The target is FlgN from Deefgea, a bacterial export chaperone that escorts flagellar hook-filament junction proteins before their secretion; the chain shown may be one domain of it.

Target sequence: MIVTQSSELSNAIQTELLEVEQLVALMQREQEVLVSRHLDQISPILELKAQALQQLEVSTRARIEIAQTFNLLTANDVSEFLQSDATTLLQWQALQQQAKLAEMLNRSNAQLVKCHEEANHHLMSLLSKQKNQEMAYSADGRLSHQSGLGRPLDRA

The site lies almost wholly on helices, with a small loop contribution from L73 and T74. It mixes a greasy surface (L53, L56, W92, L95, A99) with charged residues of both signs, including E57 and E103 on one side of the balance and K49, R61 and R107 on the other.

The binder is an 81-residue minibinder, and the design that served as the first running best was this one.

Starting sequence: DDDDDDDDDDDDDEMLLWLLFNLGLIDGEELLSEFAEIAENEGDEESKEELKDLMEERRKGTKKFKRKFRRLIRKRRKKKQ

Co-folded model of the target and the binder:
């Protein structure tokens, strides 16, 4: 089989696919930590995820640049070009599927973080209201810290 | 402000959206809408205004959208690096 200029594109797609798969695995680990509330484990995972995203950005730019040398300007152009290369087409489609999964996981993990923050904020507000009754310094019964725990936290 | 810690995820969000756009999984309007939400969360008023202009240009069918959007992304990456 004669190697053609399209082998650069094929290699770029394969590299990008492996990197998105690594990112997905890290996001799944992140989700596990968030669900289990083992939040002391989150920082190492986030560092690895940030590194994976930086690597992926480089690979995505390289693929786009290579595709442009074949006048492939859109994802549809790439799909049409790959119709004659079934193996690479499958990798391209897998790349698209993994990227969608990564976005889904990213949104799910962001929602989990938001839920944790809202629950913690609600608890801290209730605790601040109890302490505010012990430390009330204003005519309105609010804590005098302005952004204080009793009421001004809600205004922030 | 807790912006620095939480907004490390915003760089990640932008990269994923860029990936989805370049893979044909979202269109330019979806991309712009999502970037505008990220800029709102960061309080980046300059980017928010530029994104509003880009959204209007896309609705008008202006051919300049892709070039202006790429310039915006490059500028944002420089500010964060």

In the starting model, helix 1 of the binder supplied most of the contacts. M15, L16, L19, L20 and L23 lay against the target's hydrophobic residues, D13 hydrogen-bonded to N106, and the backbone of L23 hydrogen-bonded to Q96. Binder E34, on helix 2, paired with target R107, and binder R77, on helix 4, paired with target E57. All structures and verdicts here are a prediction model's reading of the interface; none was measured in a laboratory.

The first mutant combined two swaps, L32I on helix 2 and R74K on helix 4, and was predicted to stabilize the complex, so it became the running best. The contacts do not say why. Neither L32 nor I32 held a steady contact with the target, and K74 came near target R61, a like charge that should not help by itself. The two swaps were not separated, so neither can be credited.

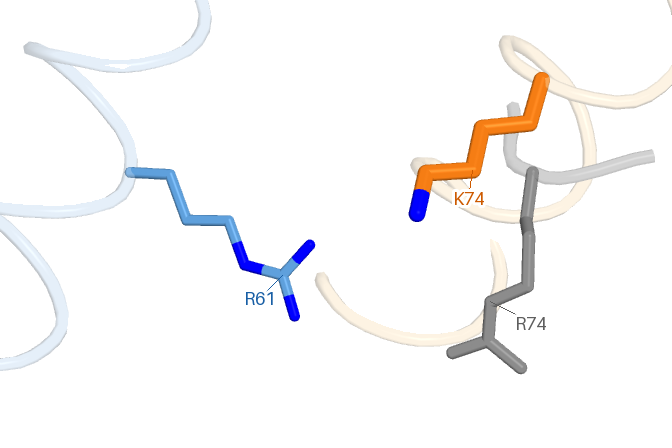
Close-up of R74K near target R61, with the old side chain in gray, the new one in orange and the target in blue. Throughout, dashed lines are the polar contacts of just the one model drawn; the text follows the consensus of the predictions, so the two can differ.

The next mutant, L16S, changed a helix 1 residue and was predicted to destabilize the complex strongly; the running best stayed in place. L16 had rested against M27, L53 and N106 of the target. With S16, the model could no longer place the binder with confidence. The likely reason is that serine, small and polar, cannot replace leucine's hydrophobic contact.

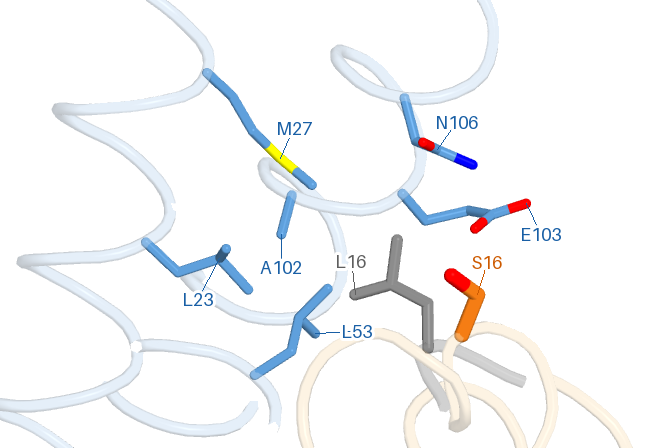
Close-up of L16S, laid onto the earlier design's pose, with target residues L23, M27, L53, A102, E103 and N106.

M15Q on helix 1 and R77I on helix 4 were then made together, and the pair was predicted to be severely damaging, so it was set aside. M15 had lain against target E57, whereas Q15 only grazed L53 and E57. R77 had formed a salt bridge with E57, which uncharged I77 could not keep. The hydrogen bond from K66 to the backbone of target L73 also disappeared. Losing the charge pair may have contributed, but the shares of the two swaps cannot be told apart.

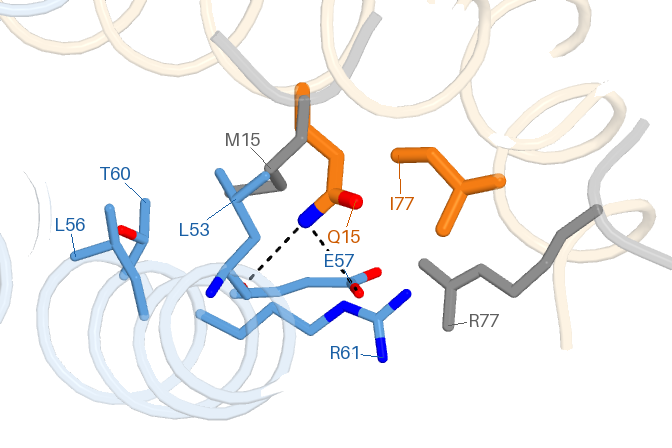
Close-up of M15Q and R77I beside target residues L53, L56, E57, T60 and R61.

D12F, at the start of the helix 1 contacts, was predicted to be tolerated, with no real change, and was not carried forward. D12 had paired with target K49 and touched L53. F12 gave up the charge pair but spread over L23, M27, K49, L53 and N106. The broad contact of a large aromatic ring probably made up for the lost salt bridge.

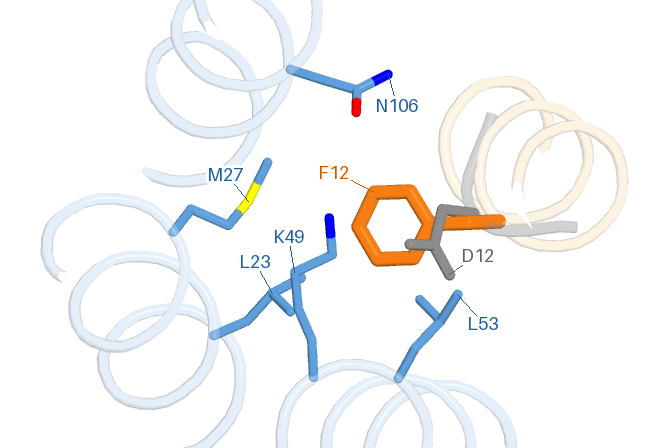
Close-up of D12F with target residues L23, M27, K49, L53 and N106.

Another double mutant, L20G with L23P, altered two helix 1 leucines and was predicted to destabilize the complex strongly; the running best did not change. L20 had covered A99 and E103, while L23 had sat against W92, L95 and Q96 and hydrogen-bonded to Q96 through its backbone. No trustworthy placement remained after the swaps. Glycine offers no side chain and proline disfavors a helix, so either could plausibly do harm, but this mutant cannot apportion it.

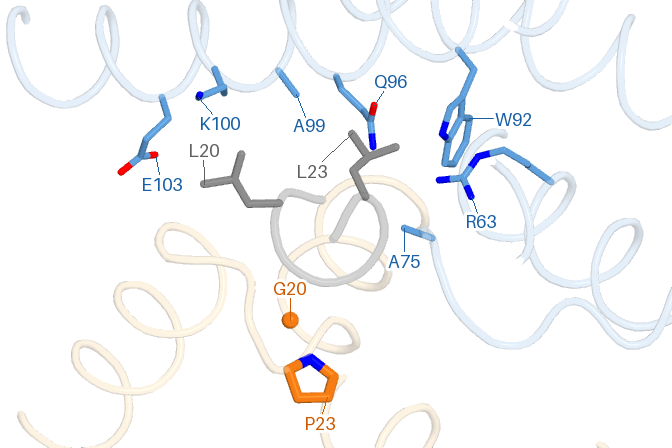
Close-up of L20G and L23P, laid onto the earlier design's pose, with target residues R63, A75, W92, Q96, A99, K100 and E103.

L25N, in the loop after helix 1, was paired with R70M on helix 4, and together they were predicted to be highly damaging; the mutant was dropped. L25 had touched Q96 and K100 of the target. R70 had formed a salt bridge with E57 and lain along R61 despite the like charge. The modelled binding position became unreliable, removing both sets of contacts. Loss of a hydrophobic side chain and loss of a positive charge are both reasonable suspects, and nothing here separates them.

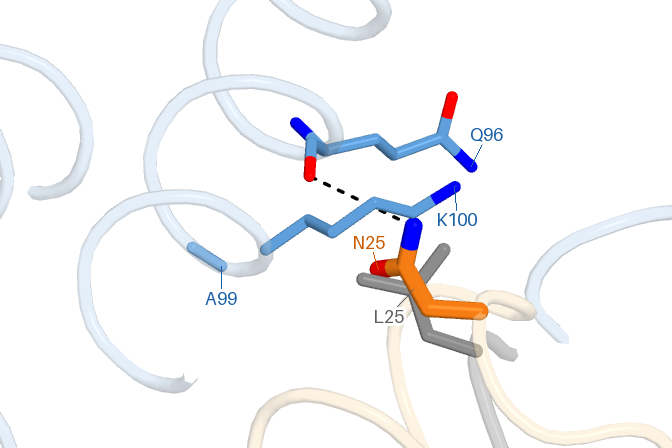
Close-up of L25N with target residues Q96, A99 and K100.

With L16M, position 16 received another hydrophobic residue, and the swap was predicted to be tolerated, leaving the complex about as stable as before. The running best was kept. M16 let go of M27 and L53 but held N106 and reached A102 and E103. Set beside L16S, this suggests that a sizeable nonpolar side chain matters more here than leucine's exact shape.

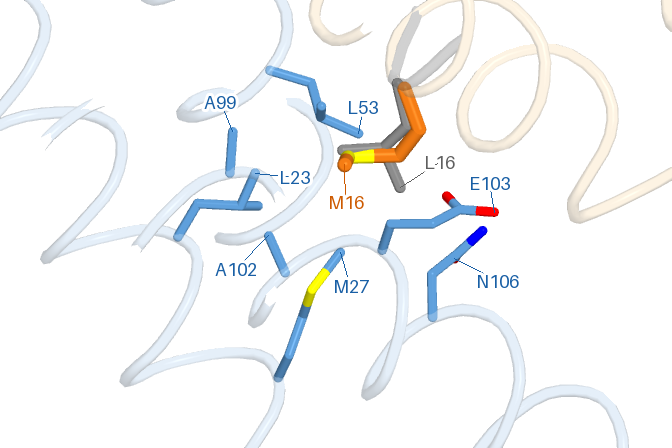
Close-up of L16M with target residues L23, M27, L53, A99, A102, E103 and N106.

The single swap E34T, on helix 2, was predicted to destabilize the complex strongly and was not adopted. In the running best E34 made only marginal contact with target R107, and T34 made no steady contact at all. Removing a negative charge near an arginine may be part of the cause, though so slight a contact does not fully account for so large a drop.

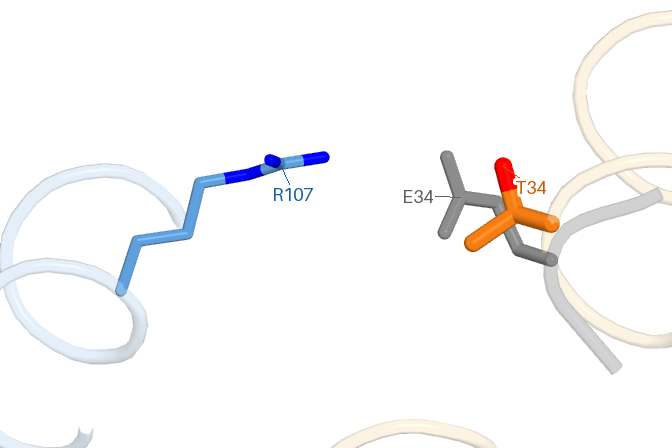
Close-up of E34T beside target residue R107.

D13E and E34D, one on helix 1 and one on helix 2, were tested together and predicted to destabilize the complex; the running best stood. D13 had hydrogen-bonded to N106. E13 kept that bond and touched E103 and R107, but this brought it close to the like charge of E103. D34 lost the faint contact with R107. The binder also shifted, and K66 lost its bond to the backbone of L73. Repulsion from E103 may have counted against the pair, but the swaps remain unseparated.

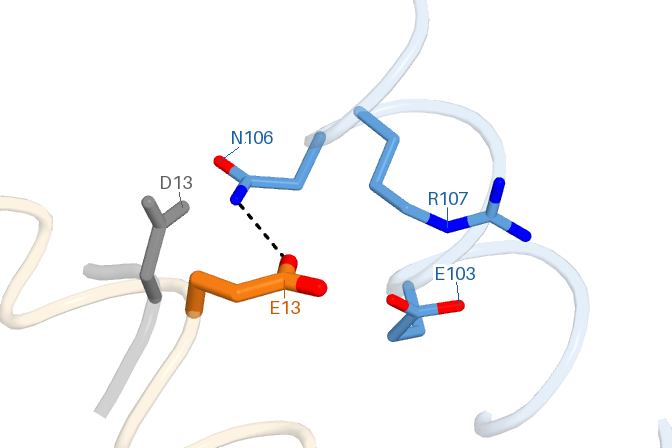
Close-up of D13E with target residues E103, N106 and R107.

N22R, midway along the contacting face of helix 1, was predicted to be damaging, and the previous design was retained. N22 had rested on I64. R22 reached both T60 and I64, yet it also sat near R61, another positive charge. The binder moved in the model, and both L23's contact with Q96 and K66's bond to the L73 backbone were lost. Charge repulsion at R61 is a plausible cause.

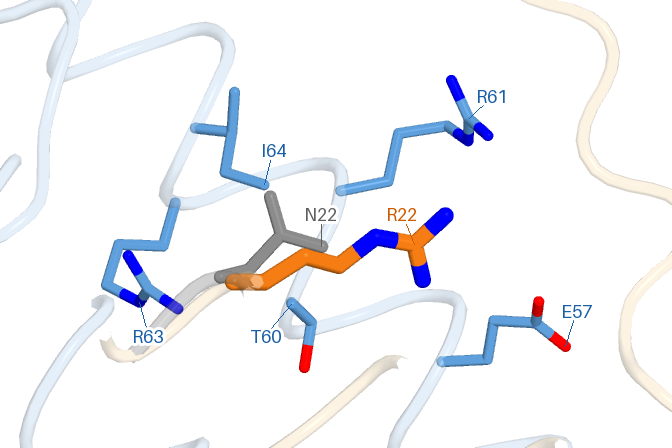
Close-up of N22R with target residues E57, T60, R61, R63 and I64.

L23H tested position 23 alone and was predicted to destabilize the complex strongly, so the running best remained. L23 had filled a patch formed by W92, L95 and Q96, with its backbone bonded to Q96. With H23 the model gave no dependable position for the binder. Histidine is more polar than leucine and probably suits this largely hydrophobic patch less well.

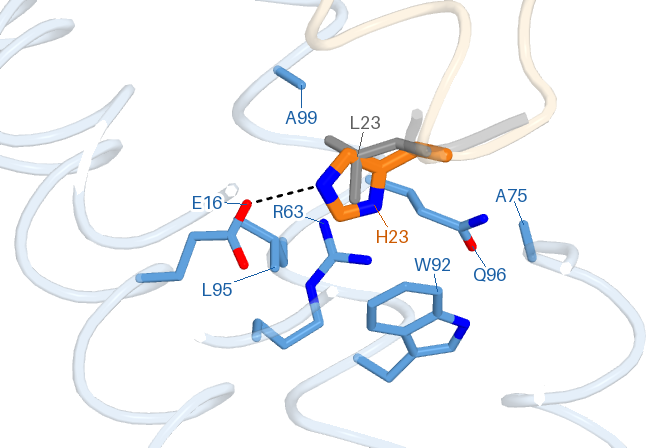
Close-up of L23H with target residues E16, R63, A75, W92, L95, Q96 and A99.

M15S, a single swap on helix 1, was predicted to be tolerated, about level with the running best, which was kept. M15 had lain against E57; S15 touched L53 instead. L19 gained a contact with L56, while K66 lost its bond to the L73 backbone. It appears that position 15 does not need a long nonpolar side chain when the rest of the interface is intact.

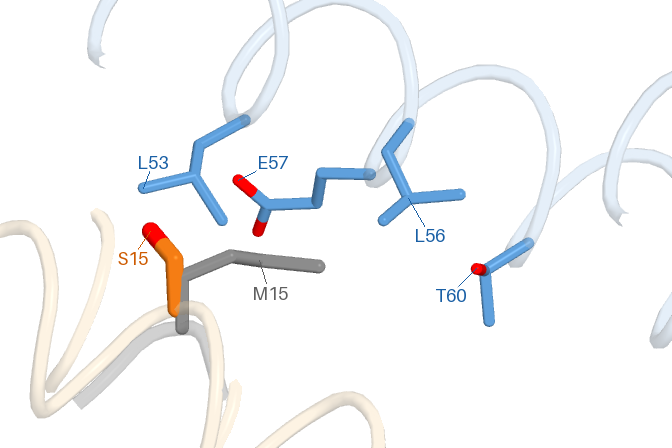
Close-up of M15S with target residues L53, L56, E57 and T60.

N22Y placed an aromatic residue at position 22 and was predicted to destabilize the complex, so it went no further. Y22 still rested on I64, as N22 had, and M15 gained L56. Against that, K66 lost its bond to the L73 backbone. That loss also occurred in the tolerated M15S mutant, so it is not a sufficient explanation. Tyrosine's greater bulk may be poorly suited to this spot, but the contacts do not show it.

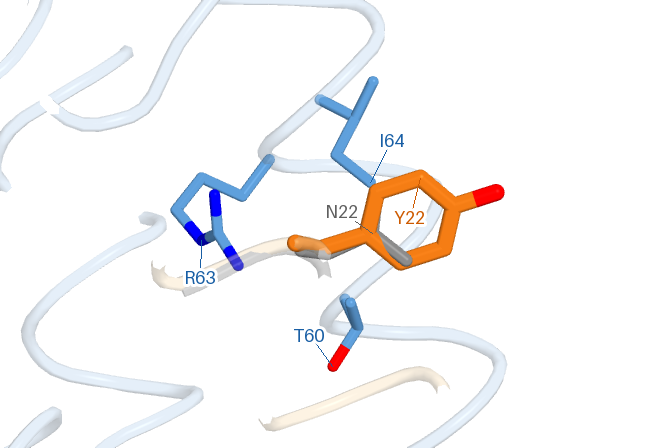
Close-up of N22Y with target residues T60, R63 and I64.

L23D was predicted to be severely damaging, and the running best was unchanged. The leucine contacts with W92, L95 and Q96 were again at stake, and again no credible pose survived. A negative charge is likely to be unwelcome against W92 and L95, which offer it no opposite charge.

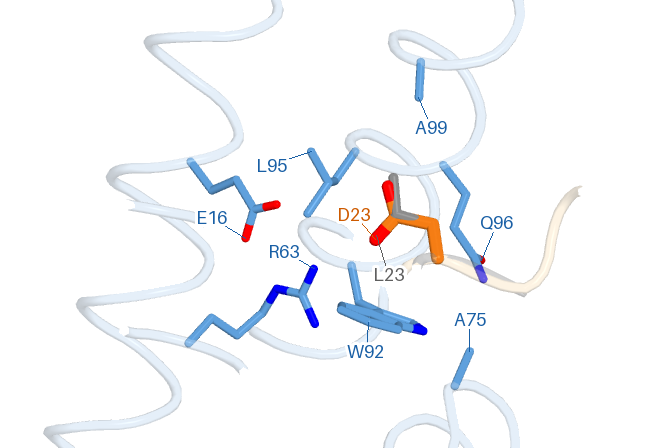
Close-up of L23D, laid onto the earlier design's pose, with target residues E16, R63, A75, W92, L95, Q96 and A99.

M15A was next combined with N22Y, and the double mutant was predicted to destabilize the complex strongly; it was discarded. A15 still touched E57, and Y22 touched T60 and I64. N22Y alone had been damaging to a lesser degree, so adding M15A made the predicted outcome worse. The contacts do not reveal why, and M15A was not examined by itself.

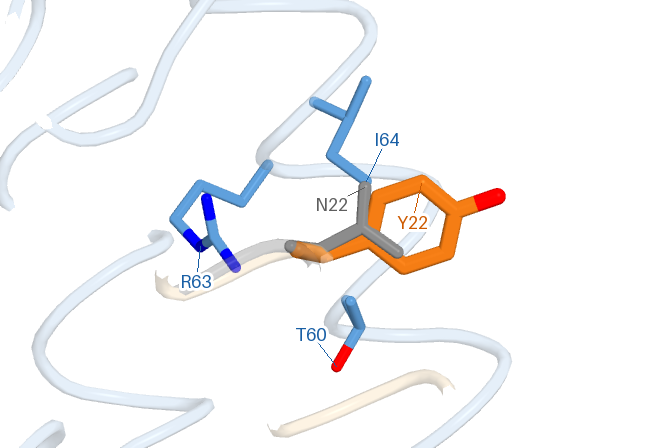
Close-up of N22Y in the double mutant with target residues T60, R63 and I64.

L20M and L23V, both conservative swaps on helix 1, were predicted to be tolerated together, with no clear gain or loss, and the running best was kept. M20 held E103 but released A99. V23 released W92 yet kept L95, Q96 and the backbone bond to Q96. The binder shifted slightly in its contacts, with N22 reaching T60 and L25 trading Q96 for A99. Keeping both side chains hydrophobic probably preserved the interface.

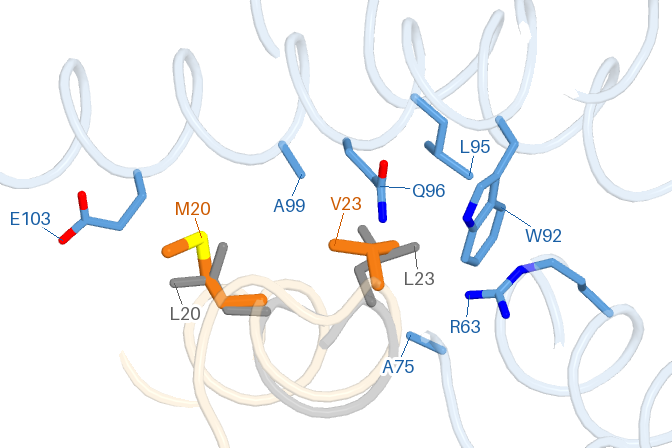
Close-up of L20M and L23V with target residues R63, A75, W92, L95, Q96, A99 and E103.

K66R, on helix 4, was predicted to be advantageous and became the new running best. K66 had hydrogen-bonded to the backbone of target L73. R66 kept that bond and also lay against I64. Elsewhere L19 gained L56 and N22 gained T60, while L23 lost its side-chain contact with Q96. The larger arginine, still positively charged, probably helped by adding contact without giving up the bond.

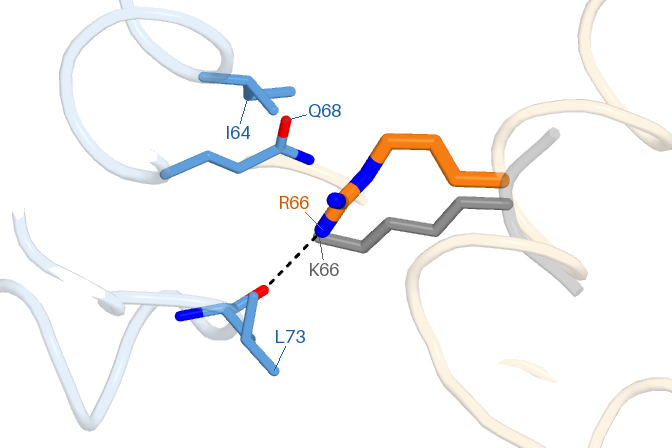
Close-up of K66R with target residues I64, Q68 and L73.

This last mutant was the overall best. It carried L32I, R74K and K66R, and was predicted to be far more stable in complex than the starting design.

Final sequence: DDDDDDDDDDDDDEMLLWLLFNLGLIDGEELISEFAEIAENEGDEESKEELKDLMEERRKGTKKFRRKFRRLIKKRRKKKQ

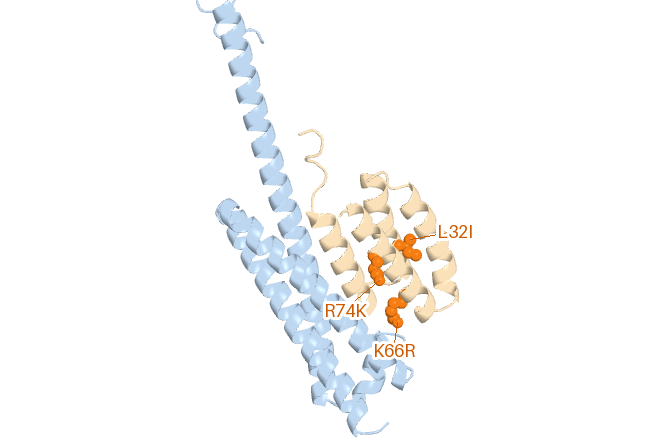
The whole final complex, with the target in pale blue, the binder in pale orange and the side chains that differ from the start shown as orange spheres.

Taken together, the predictions favor a binder whose helix 1 lays a hydrophobic stripe on this target. Position 23 was the most demanding: leucine suited W92 and L95, valine was tolerated alongside L20M, and histidine and aspartate were each severely damaging. Position 16 favored leucine or methionine over serine. Position 20 accepted methionine in company with L23V, while glycine was tested only beside a proline. Leucine at 25 made useful-looking contacts, but its value was never isolated.

Around that stripe, the predictions favored asparagine at 22 over arginine or tyrosine, and arginine at 66 over lysine, where it could touch I64 and bond to the backbone of L73. Position 12 accepted either aspartate, facing K49, or phenylalanine. Position 15 was forgiving of serine alone, but glutamine and alanine appeared only in damaging pairs. Aspartate at 13 bonded to N106; glutamate there was tried only with E34D. Glutamate at 34 was favored over threonine, for reasons the contacts only partly explain. Arginine at 70 paired with E57, though its importance was not tested separately.

What the predictions advise against is a polar or charged residue facing W92 and L95, a small polar one at position 16, and added positive charge near R61 from position 22. The benefit of L32I with R74K remains unexplained and should not be turned into a rule.